# Single and paired substitutions in a nanobody against a TlpA family disulfide reductase

The target was a TlpA family protein disulfide reductase from Thiofilum, and the binder was a nanobody.

Target sequence: MIFLKHALYTLLLSLSLLSVALPSHAMTTMAGKPVKMEQLVGKGRWTAIEIWASTCSICRQTIHHLIEIDQRLPTIDVFGISIDDQAGKAEAQRFIQQHKMRFPNFLSNAAEVDAYLVKHADETFLGTPTLLLFSPQGKLVAVQPGPVTATELKDFIKTL

Starting nanobody sequence: QVQLVESGGGLVQAGGSLRLSCAASGLISSIKSTGWFRQAPGKEREFVAAIYRRGLTSYADSVKGRFTISRDNSKNTQYLQMNSLKPEDTAVYYCAASSRAFVLRPSDFAYWGQGTQVTVSS

Folding the sequences together gives this model.
Amino acid sequence: MIFLKHALYTLLLSLSLLSVALPSHAMTTMAGKPVKMEQLVGKGRWTAIEIWASTCSICRQTIHHLIEIDQRLPTIDVFGISIDDQAGKAEAQRFIQQHKMRFPNFLSNAAEVDAYLVKHADETFLGTPTLLLFSPQGKLVAVQPGPVTATELKDFIKTL
Amino acid sequence: QVQLVESGGGLVQAGGSLRLSCAASGLISSIKSTGWFRQAPGKEREFVAAIYRRGLTSYADSVKGRFTISRDNSKNTQYLQMNSLKPEDTAVYYCAASSRAFVLRPSDFAYWGQGTQVTVSS
Repeated sequence: MIFLKHALYTLLLSLSLLSVALPSHAMTTMAGKPVKMEQLVGKGRWTAIEIWASTCSICRQTIHHLIEIDQRLPTIDVFGISIDDQAGKAEAQRFIQQHKMRFPNFLSNAAEVDAYLVKHADETFLGTPTLLLFSPQGKLVAVQPGPVTATELKDFIKTL
Repeated sequence: QVQLVESGGGLVQAGGSLRLSCAASGLISSIKSTGWFRQAPGKEREFVAAIYRRGLTSYADSVKGRFTISRDNSKNTQYLQMNSLKPEDTAVYYCAASSRAFVLRPSDFAYWGQGTQVTVSS
């Protein structure tokens, strides 16, 4: 009776500690290496980062705009962040291959992206696609839900 | 849902200055960008300047260095300081607002003021 009570308390305590450890859902490379947003930006160049998902039909129809930004605007660094999470990694990798996305892509989830935007932009994540624009100093200067064309981004940066 | 009211237009001699104001009211929490357009008689409405929610500013090439856009969030008001005015700056100036970033075309803006006349005489 007493030993069963102590075993139950130790099991509950260990489950609690495991729960606390799980919030480290950091963004990763496709190989699983942790990556922070700060490692991608602030290197003296404008940086465009698109949040996308393999299940997003608008992303499939419009990802060619991001590819065009990467190919035609050589002064801009381009990255993708998939919200497919670890469970959807294979689907994200197929999407990258099918669309020939030659710029680096990272794996995250909707909750991680929302937390980032709330903290750094005071905005909620409204869905995919969403373009983030970072200044050469690494400041997040714009969050744009919906697709963005290469012409729109080029013209916007030119007016700055 | 969003109302914009311009003020500060008028007649000024070439080389002079004017400051335009645009007060916003209503459901403004969704607005990501505000700016100014102008329209001279017989011409299309053209972009002048914009300020974005996170403080970035943009300008048409024709006004860079002469015009400055700014914002006072406590008053929900943006300002266009126009210096070194030229007869070519004569137009009706419109305040505009959008829920989108990266906007430069009139069609990208959902909300408009009624306009204020600026006349620059030689």

Every complex described here was a computed model, and every outcome was judged from such models, not from a binding measurement. Residues are numbered sequentially along each chain.

## CDR2 and CDR1 facing T159, F156 and E123

The first round tested Y to K at position 59, in CDR2. Bearing this substitution, the binder was predicted to bind the target with unchanged strength, and the starting design remained the running best. Y59 met the target's T159, on a helix, through a hydrogen bond between the two backbones, and K59 kept it. The side chain probably mattered little because it was not what made the contact.

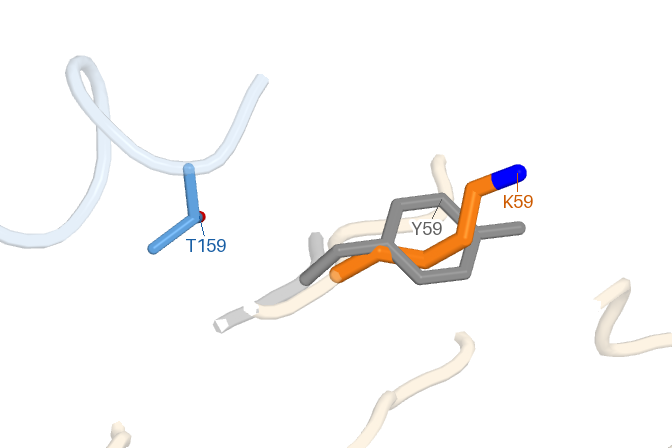
Y to K at position 59 beside the target's T159, with the old side chain in gray, the new one in orange and the target residue in blue. Here and below, any dashes link polar atoms that lie close in one sampled model; only those that persist from model to model count as bonds in the text.

The second round paired K to H at position 32, in CDR1, with Y to E at position 52, in CDR2. Predicted binding after the two substitutions was on par with that of the running best, which stayed in place. K32 had formed a salt bridge with the target's E123 and a hydrogen bond to the backbone of its V143; H32 only grazed E123. Y52 had lain against the target's F156, whereas E52 held no lasting contact. The binder's R53 gained a salt bridge with the target's D122, which may have offset part of the loss.

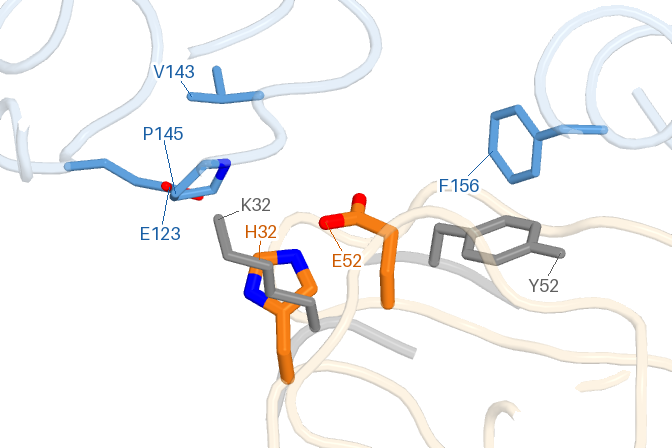
K to H at position 32 and Y to E at position 52, with target residues E123, V143, P145 and F156.

The third round tested R to G at position 53, in CDR2. The verdict on this variant was that it should bind the target worse, so it was set aside. R53 had made only slight contact with the target's E123, and G53 made none that lasted. Two neighbouring hydrogen bonds also disappeared: the one between the backbones of the binder's Y59 and the target's T159, and the one from the binder's K64 to the backbone of the target's K158. Those losses probably counted for more than the faint contact of R53 itself.

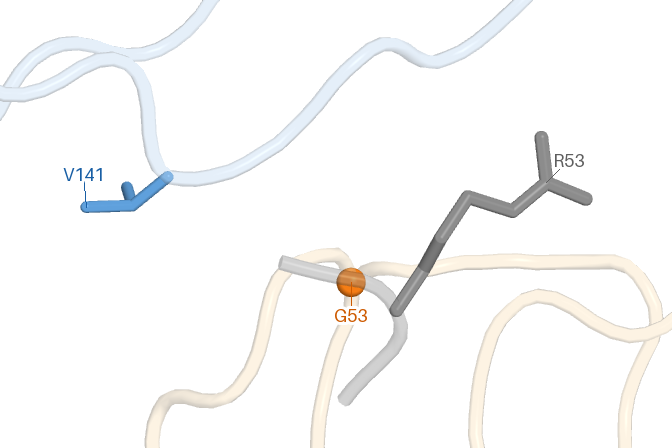
R to G at position 53, with the old binder laid onto the new pose and the target's V141 drawn.

## CDR2 and CDR3 along T159 and Q144

The fourth round combined Y to S at position 59 with R to L at position 100, in CDR3. The double variant was predicted to bind the target about as well as the running best, which was kept. S59 preserved the backbone pairing with the target's T159, while L100 made less contact with the target's Q144 than R100 had. The whole pose moved. The side chains of K32 and R54 lost hydrogen bonds to the target's backbone, but R53 gained a salt bridge with the target's D122, and A101 and F102 found new contacts on its E123 and V143. These gains and losses may roughly have cancelled.

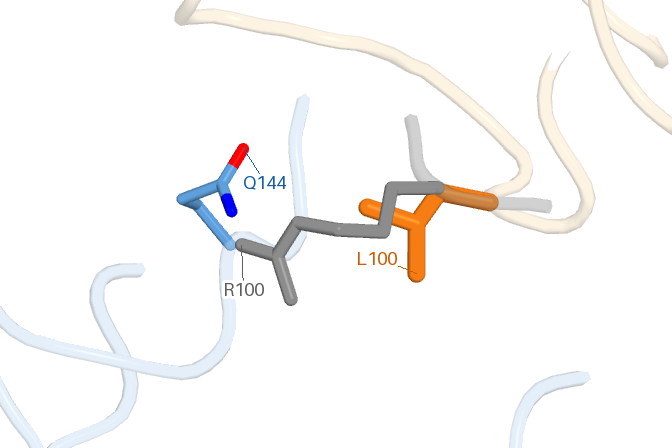
R to L at position 100, with the old binder laid onto the new pose and the target's Q144 drawn.

The fifth round tested S to L at position 58, in CDR2. Bearing this substitution, the binder was predicted to bind the target far less strongly, and it was not carried forward. S58 had rested against the target's T159. With L58 the modelling gave no trustworthy placement, so no new contacts can be described. A plausible reason is that leucine was too large and too greasy for a spot that had held a small polar residue.

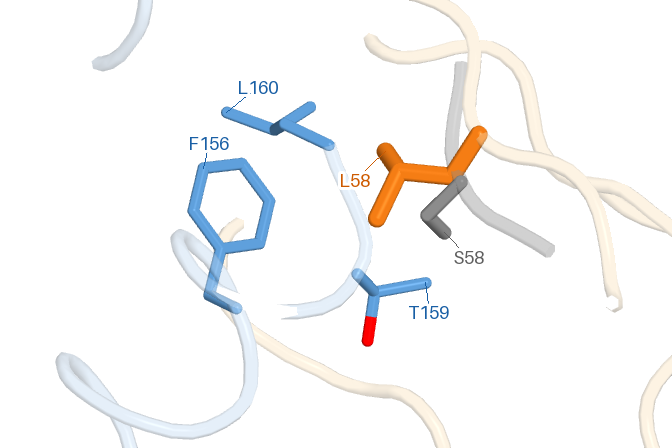
S to L at position 58, with target residues F156, T159 and L160.

The sixth round returned to position 59 with Y to M. Predicted binding after this substitution matched that of the running best, which was unchanged. M59 kept the backbone-to-backbone hydrogen bond with the target's T159, again suggesting that the side chain contributed little.

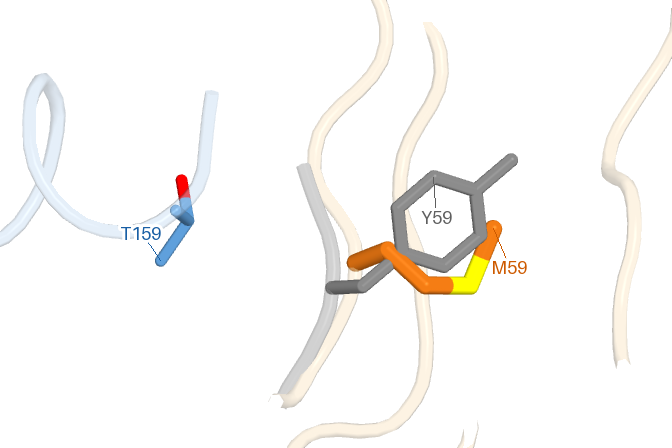
Y to M at position 59, with the target's T159.

The seventh round paired R to N at position 54 with S to N at position 58, both in CDR2. For this pair the model's answer was weaker binding, and the running best stood. The side chain of R54 had hydrogen-bonded to the backbone of the target's H120, A121 and L140 while lying against A121 and V141; N54 kept only a marginal contact with L140. N58 still touched the target's T159 and added a hydrogen bond to it. The pose shifted, and both Y52 and L56 lost their contact with the target's F156. The shorter side chain at position 54 may have given up too much contact, but the pairing leaves the two effects unseparated.

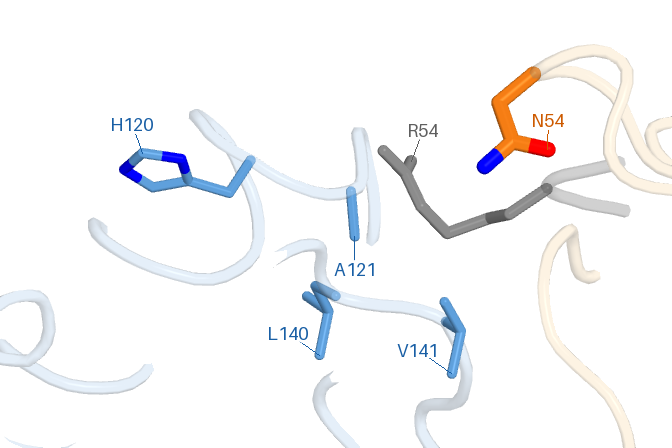
R to N at position 54, with target residues H120, A121, L140 and V141.

## Positions 32 and 52 beside E123 and F156

The eighth round tested K to V at position 32. The variant was predicted to bind the target about as well as the running best, which was retained. V32 lost both the salt bridge with the target's E123 and the hydrogen bond to the backbone of V143, and held no lasting contact of its own. In this background, the contacts of K32 appear to have been worth little, perhaps because the charged pair was exposed to water.

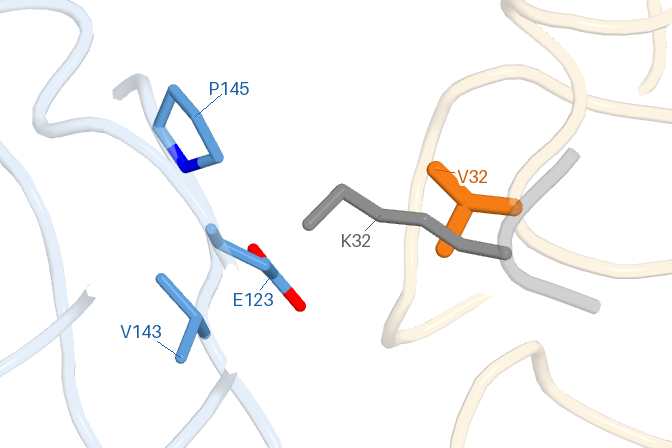
K to V at position 32, with target residues E123, V143 and P145.

The ninth round tested Y to L at position 52. Bearing this substitution, the binder was predicted to bind the target far more strongly, and it became the running best. L52 lay against the target's F156 just as Y52 had. Nearby, the binder's R53 gained a salt bridge with the target's E123, and L56 reached the target's W46. A wholly nonpolar side chain may suit the ground beside F156 better than one carrying a hydroxyl group.

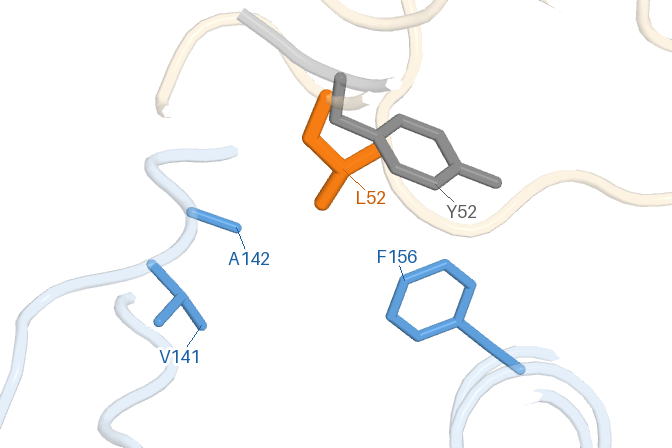
Y to L at position 52, with target residues V141, A142 and F156.

## CDR3 at Q144 and CDR2 at V141

The tenth round, built on L52, tested A to P at position 101, in CDR3. Predicted binding after this substitution was far worse than that of the running best, which was kept. The backbone of A101 had hydrogen-bonded to the target's Q144; P101 lost that bond and lay against E123 instead. The pose shifted, and the salt bridges from K32 and R53 to the target's E123 were lost, although K32 found D122. Proline's rigid backbone, with its reduced capacity for hydrogen bonding, probably fitted poorly here.

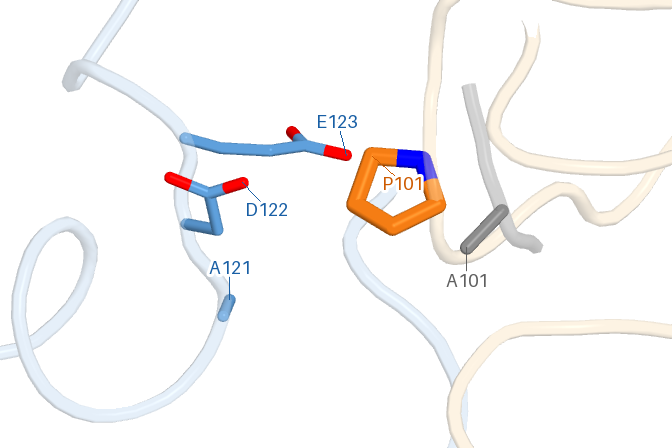
A to P at position 101, with the old binder laid onto the new pose and target residues A121, D122 and E123 drawn.

The eleventh round combined L to R at position 56, in CDR2, with R to K at position 105, in CDR3. The pair was predicted to bind the target much worse, and the running best remained. L56 had been surrounded by the target's W46, V141, F156 and L160, while R105 had no lasting contact. No reliable pose emerged for the variant. Placing a charge among nonpolar residues is the likelier cause, though this round alone could not prove it.

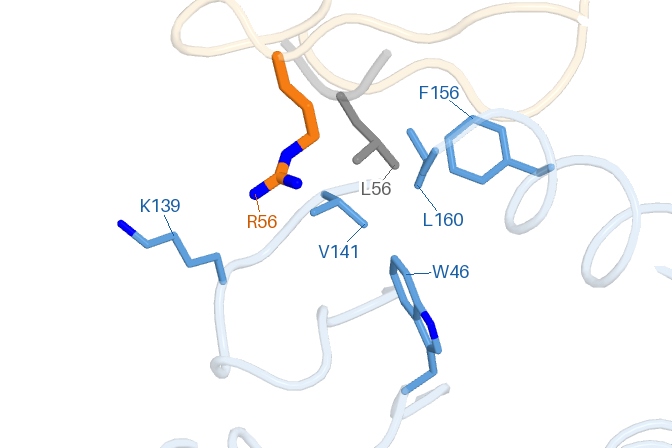
L to R at position 56, with target residues W46, K139, V141, F156 and L160.

The twelfth round tested L to D at position 56 alone. The variant was predicted to bind the target worse, so L56 was retained. D56 formed a salt bridge with the target's K139 and still touched V141, but lost W46, F156 and L160. The new charge pairing apparently did not repay the lost nonpolar contact.

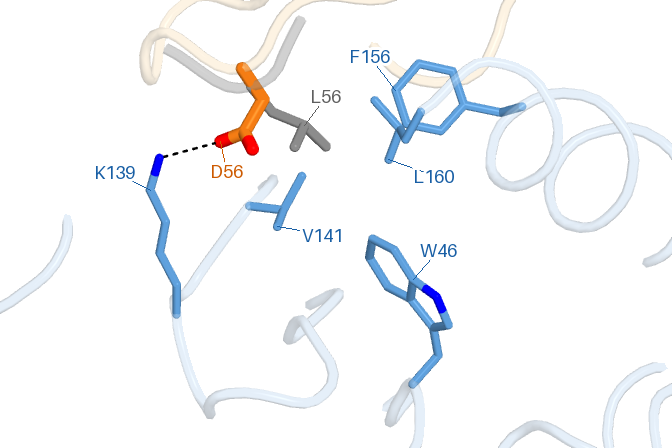
L to D at position 56, with target residues W46, K139, V141, F156 and L160.

## CDR1 and CDR2 between E123 and V141, and CDR3 at D155

The thirteenth round paired K to R at position 32 with R to L at position 54. Bearing both substitutions, the binder was predicted to bind the target more strongly, and it became the running best. R32 kept the salt bridge with the target's E123 and the hydrogen bond to the backbone of V143, and also lay against P145. L54 gave up the hydrogen bonds of R54 but held on to A121, L140 and V141 and added A142. The binder's F47, in the framework, lost its contact with T159. Leucine's nonpolar character suits those neighbours, but the gain belongs to the pair and cannot be divided.

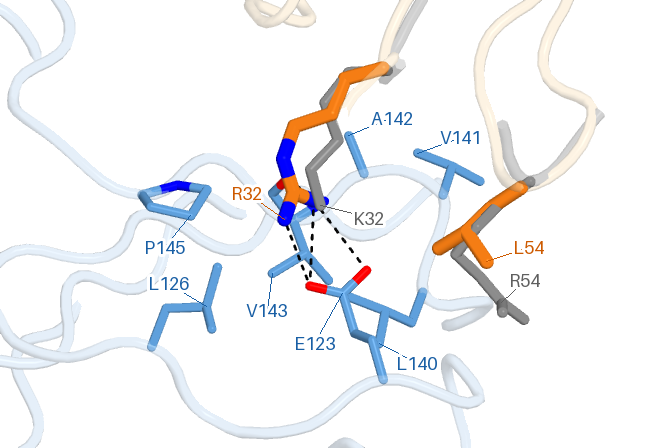
K to R at position 32 and R to L at position 54, with target residues E123, L126, L140, V141, A142, V143 and P145.

The fourteenth round, built on R32, L52 and L54, combined L to V at position 56 with L to S at position 104, in CDR3. Predicted binding after the two substitutions was worse than that of the running best, which stood. V56 kept only V141 of the four target residues that L56 had touched. S104 kept D155 but lost F156 and T159, and the binder's K64 lost its contacts with K158 and T159. Both new side chains were smaller, which probably cost contact, but their shares cannot be separated.

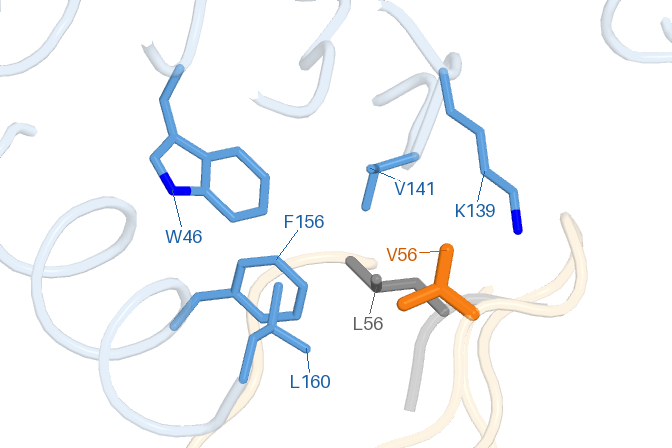
L to V at position 56, with target residues W46, K139, V141, F156 and L160.

## CDR2 from T159 to V141

The fifteenth round tested S to Q at position 58. The prediction for this variant was poorer binding, and S58 was kept. Q58 still lay against the target's F156 and gained a hydrogen bond to T159. However, the backbone pairing between the binder's Y59 and T159 vanished, as did K64's contacts with K158 and T159. The longer side chain may have disturbed these neighbours.

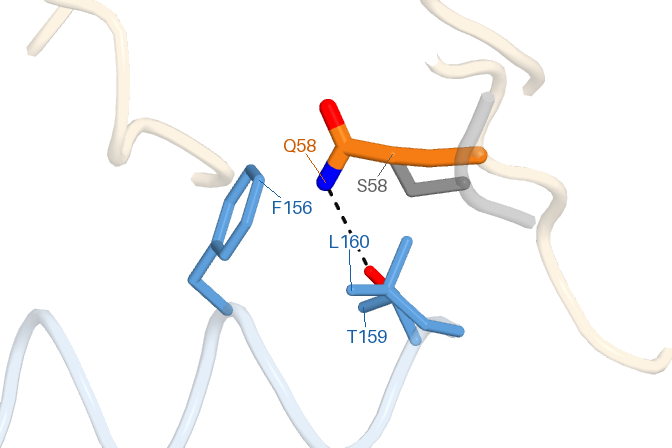
S to Q at position 58, with target residues F156, T159 and L160.

The sixteenth round tested Y to F at position 59. The variant was predicted to bind the target about as well as the running best, which was left unchanged. F59 preserved the backbone hydrogen bond with T159, so the hydroxyl group of Y59 seems to have been dispensable.

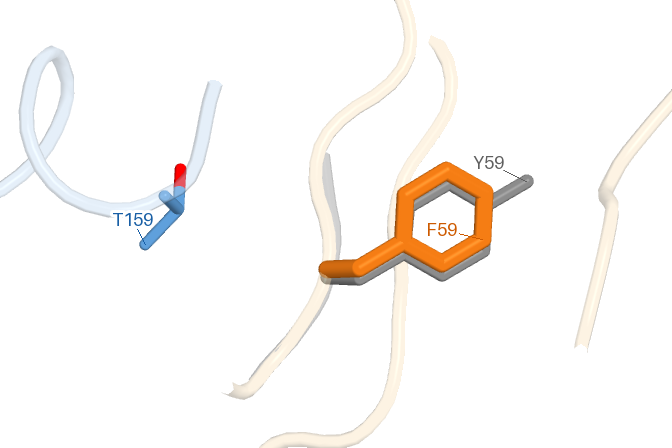
Y to F at position 59, with the target's T159.

The seventeenth round tested L to Y at position 52. Bearing this substitution, the binder was predicted to bind the target far less strongly, and L52 was retained. Y52 still lay against the target's F156, so the listed contacts do not explain the size of the drop. Tyrosine's polar hydroxyl group is one possible reason.

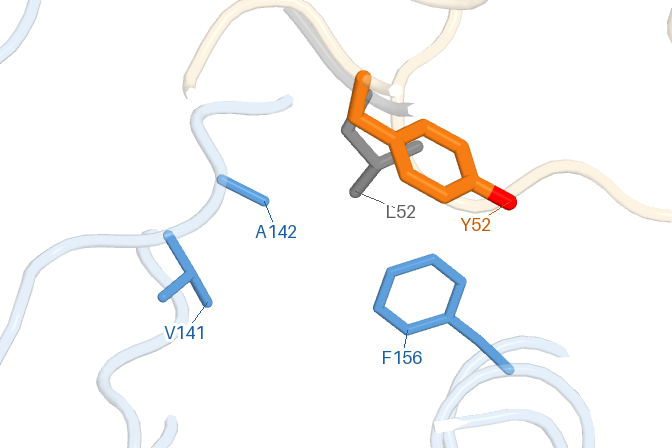
L to Y at position 52, with target residues V141, A142 and F156.

The eighteenth round tested L to V at position 54. Predicted binding after this substitution was worse than that of the running best, and L54 stayed. V54 touched only V141, losing A121, L140 and A142, while F47 regained its contact with T159. Valine's smaller side chain probably covered too little of this surface.

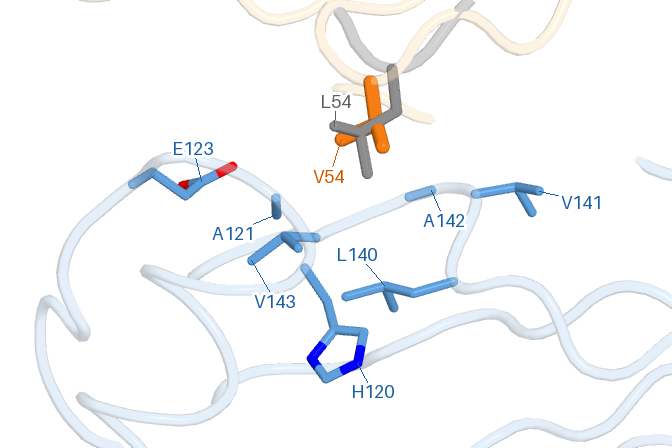
L to V at position 54, with target residues H120, A121, E123, L140, V141, A142 and V143.

## The overall best design

The overall best was the design from the thirteenth round, carrying R32, L52 and L54. It was predicted to bind far more strongly than the starting nanobody.

Final nanobody sequence: QVQLVESGGGLVQAGGSLRLSCAASGLISSIRSTGWFRQAPGKEREFVAAILRLGLTSYADSVKGRFTISRDNSKNTQYLQMNSLKPEDTAVYYCAASSRAFVLRPSDFAYWGQGTQVTVSS

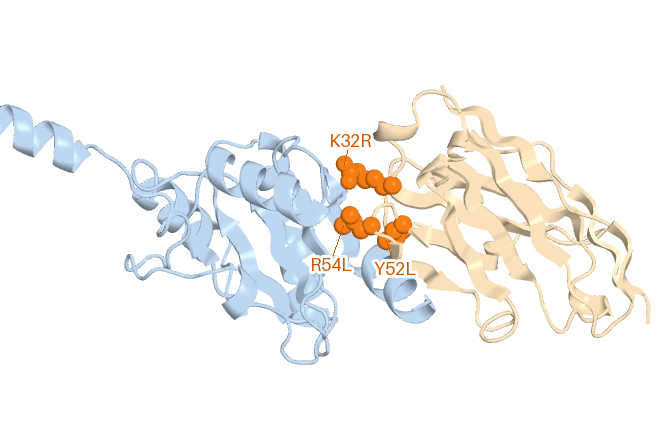
The whole final complex, with the target in pale blue, the binder in pale orange and the side chains that differ from the start as orange spheres.

## What this target wants from a binder

The predictions favor a nonpolar CDR2 surface against the target's V141 and F156. Position 52 calls for leucine: tyrosine was predicted to be much weaker in both directions of the exchange, and glutamate, tested only alongside H32, brought no gain over tyrosine. Position 56 also favors leucine, since aspartate alone was predicted to weaken binding; arginine and valine point the same way, though each came with a second substitution. At position 54, leucine covers A121, L140, V141 and A142 better than valine does, but its advantage over arginine was seen only together with R32.

Position 58, beside T159, favors a small serine. Leucine and glutamine were both predicted to be worse, even though glutamine gained a hydrogen bond; asparagine was tested only alongside N54. Position 59 tolerates very different side chains, provided its backbone still pairs with T159.

Near the acidic E123, R53 is worth keeping in preference to glycine. A positive charge at position 32 looked dispensable in the starting design, and the benefit of R32 remains tied to that of L54. In CDR3, position 101 should keep a residue whose backbone can bond to Q144, and proline should be avoided. L104 is best left in place, with the doubt that serine was tested only alongside V56. F102, which touches L131, L133 and several other mostly nonpolar target residues, was never varied, so its importance is an inference from its contacts alone.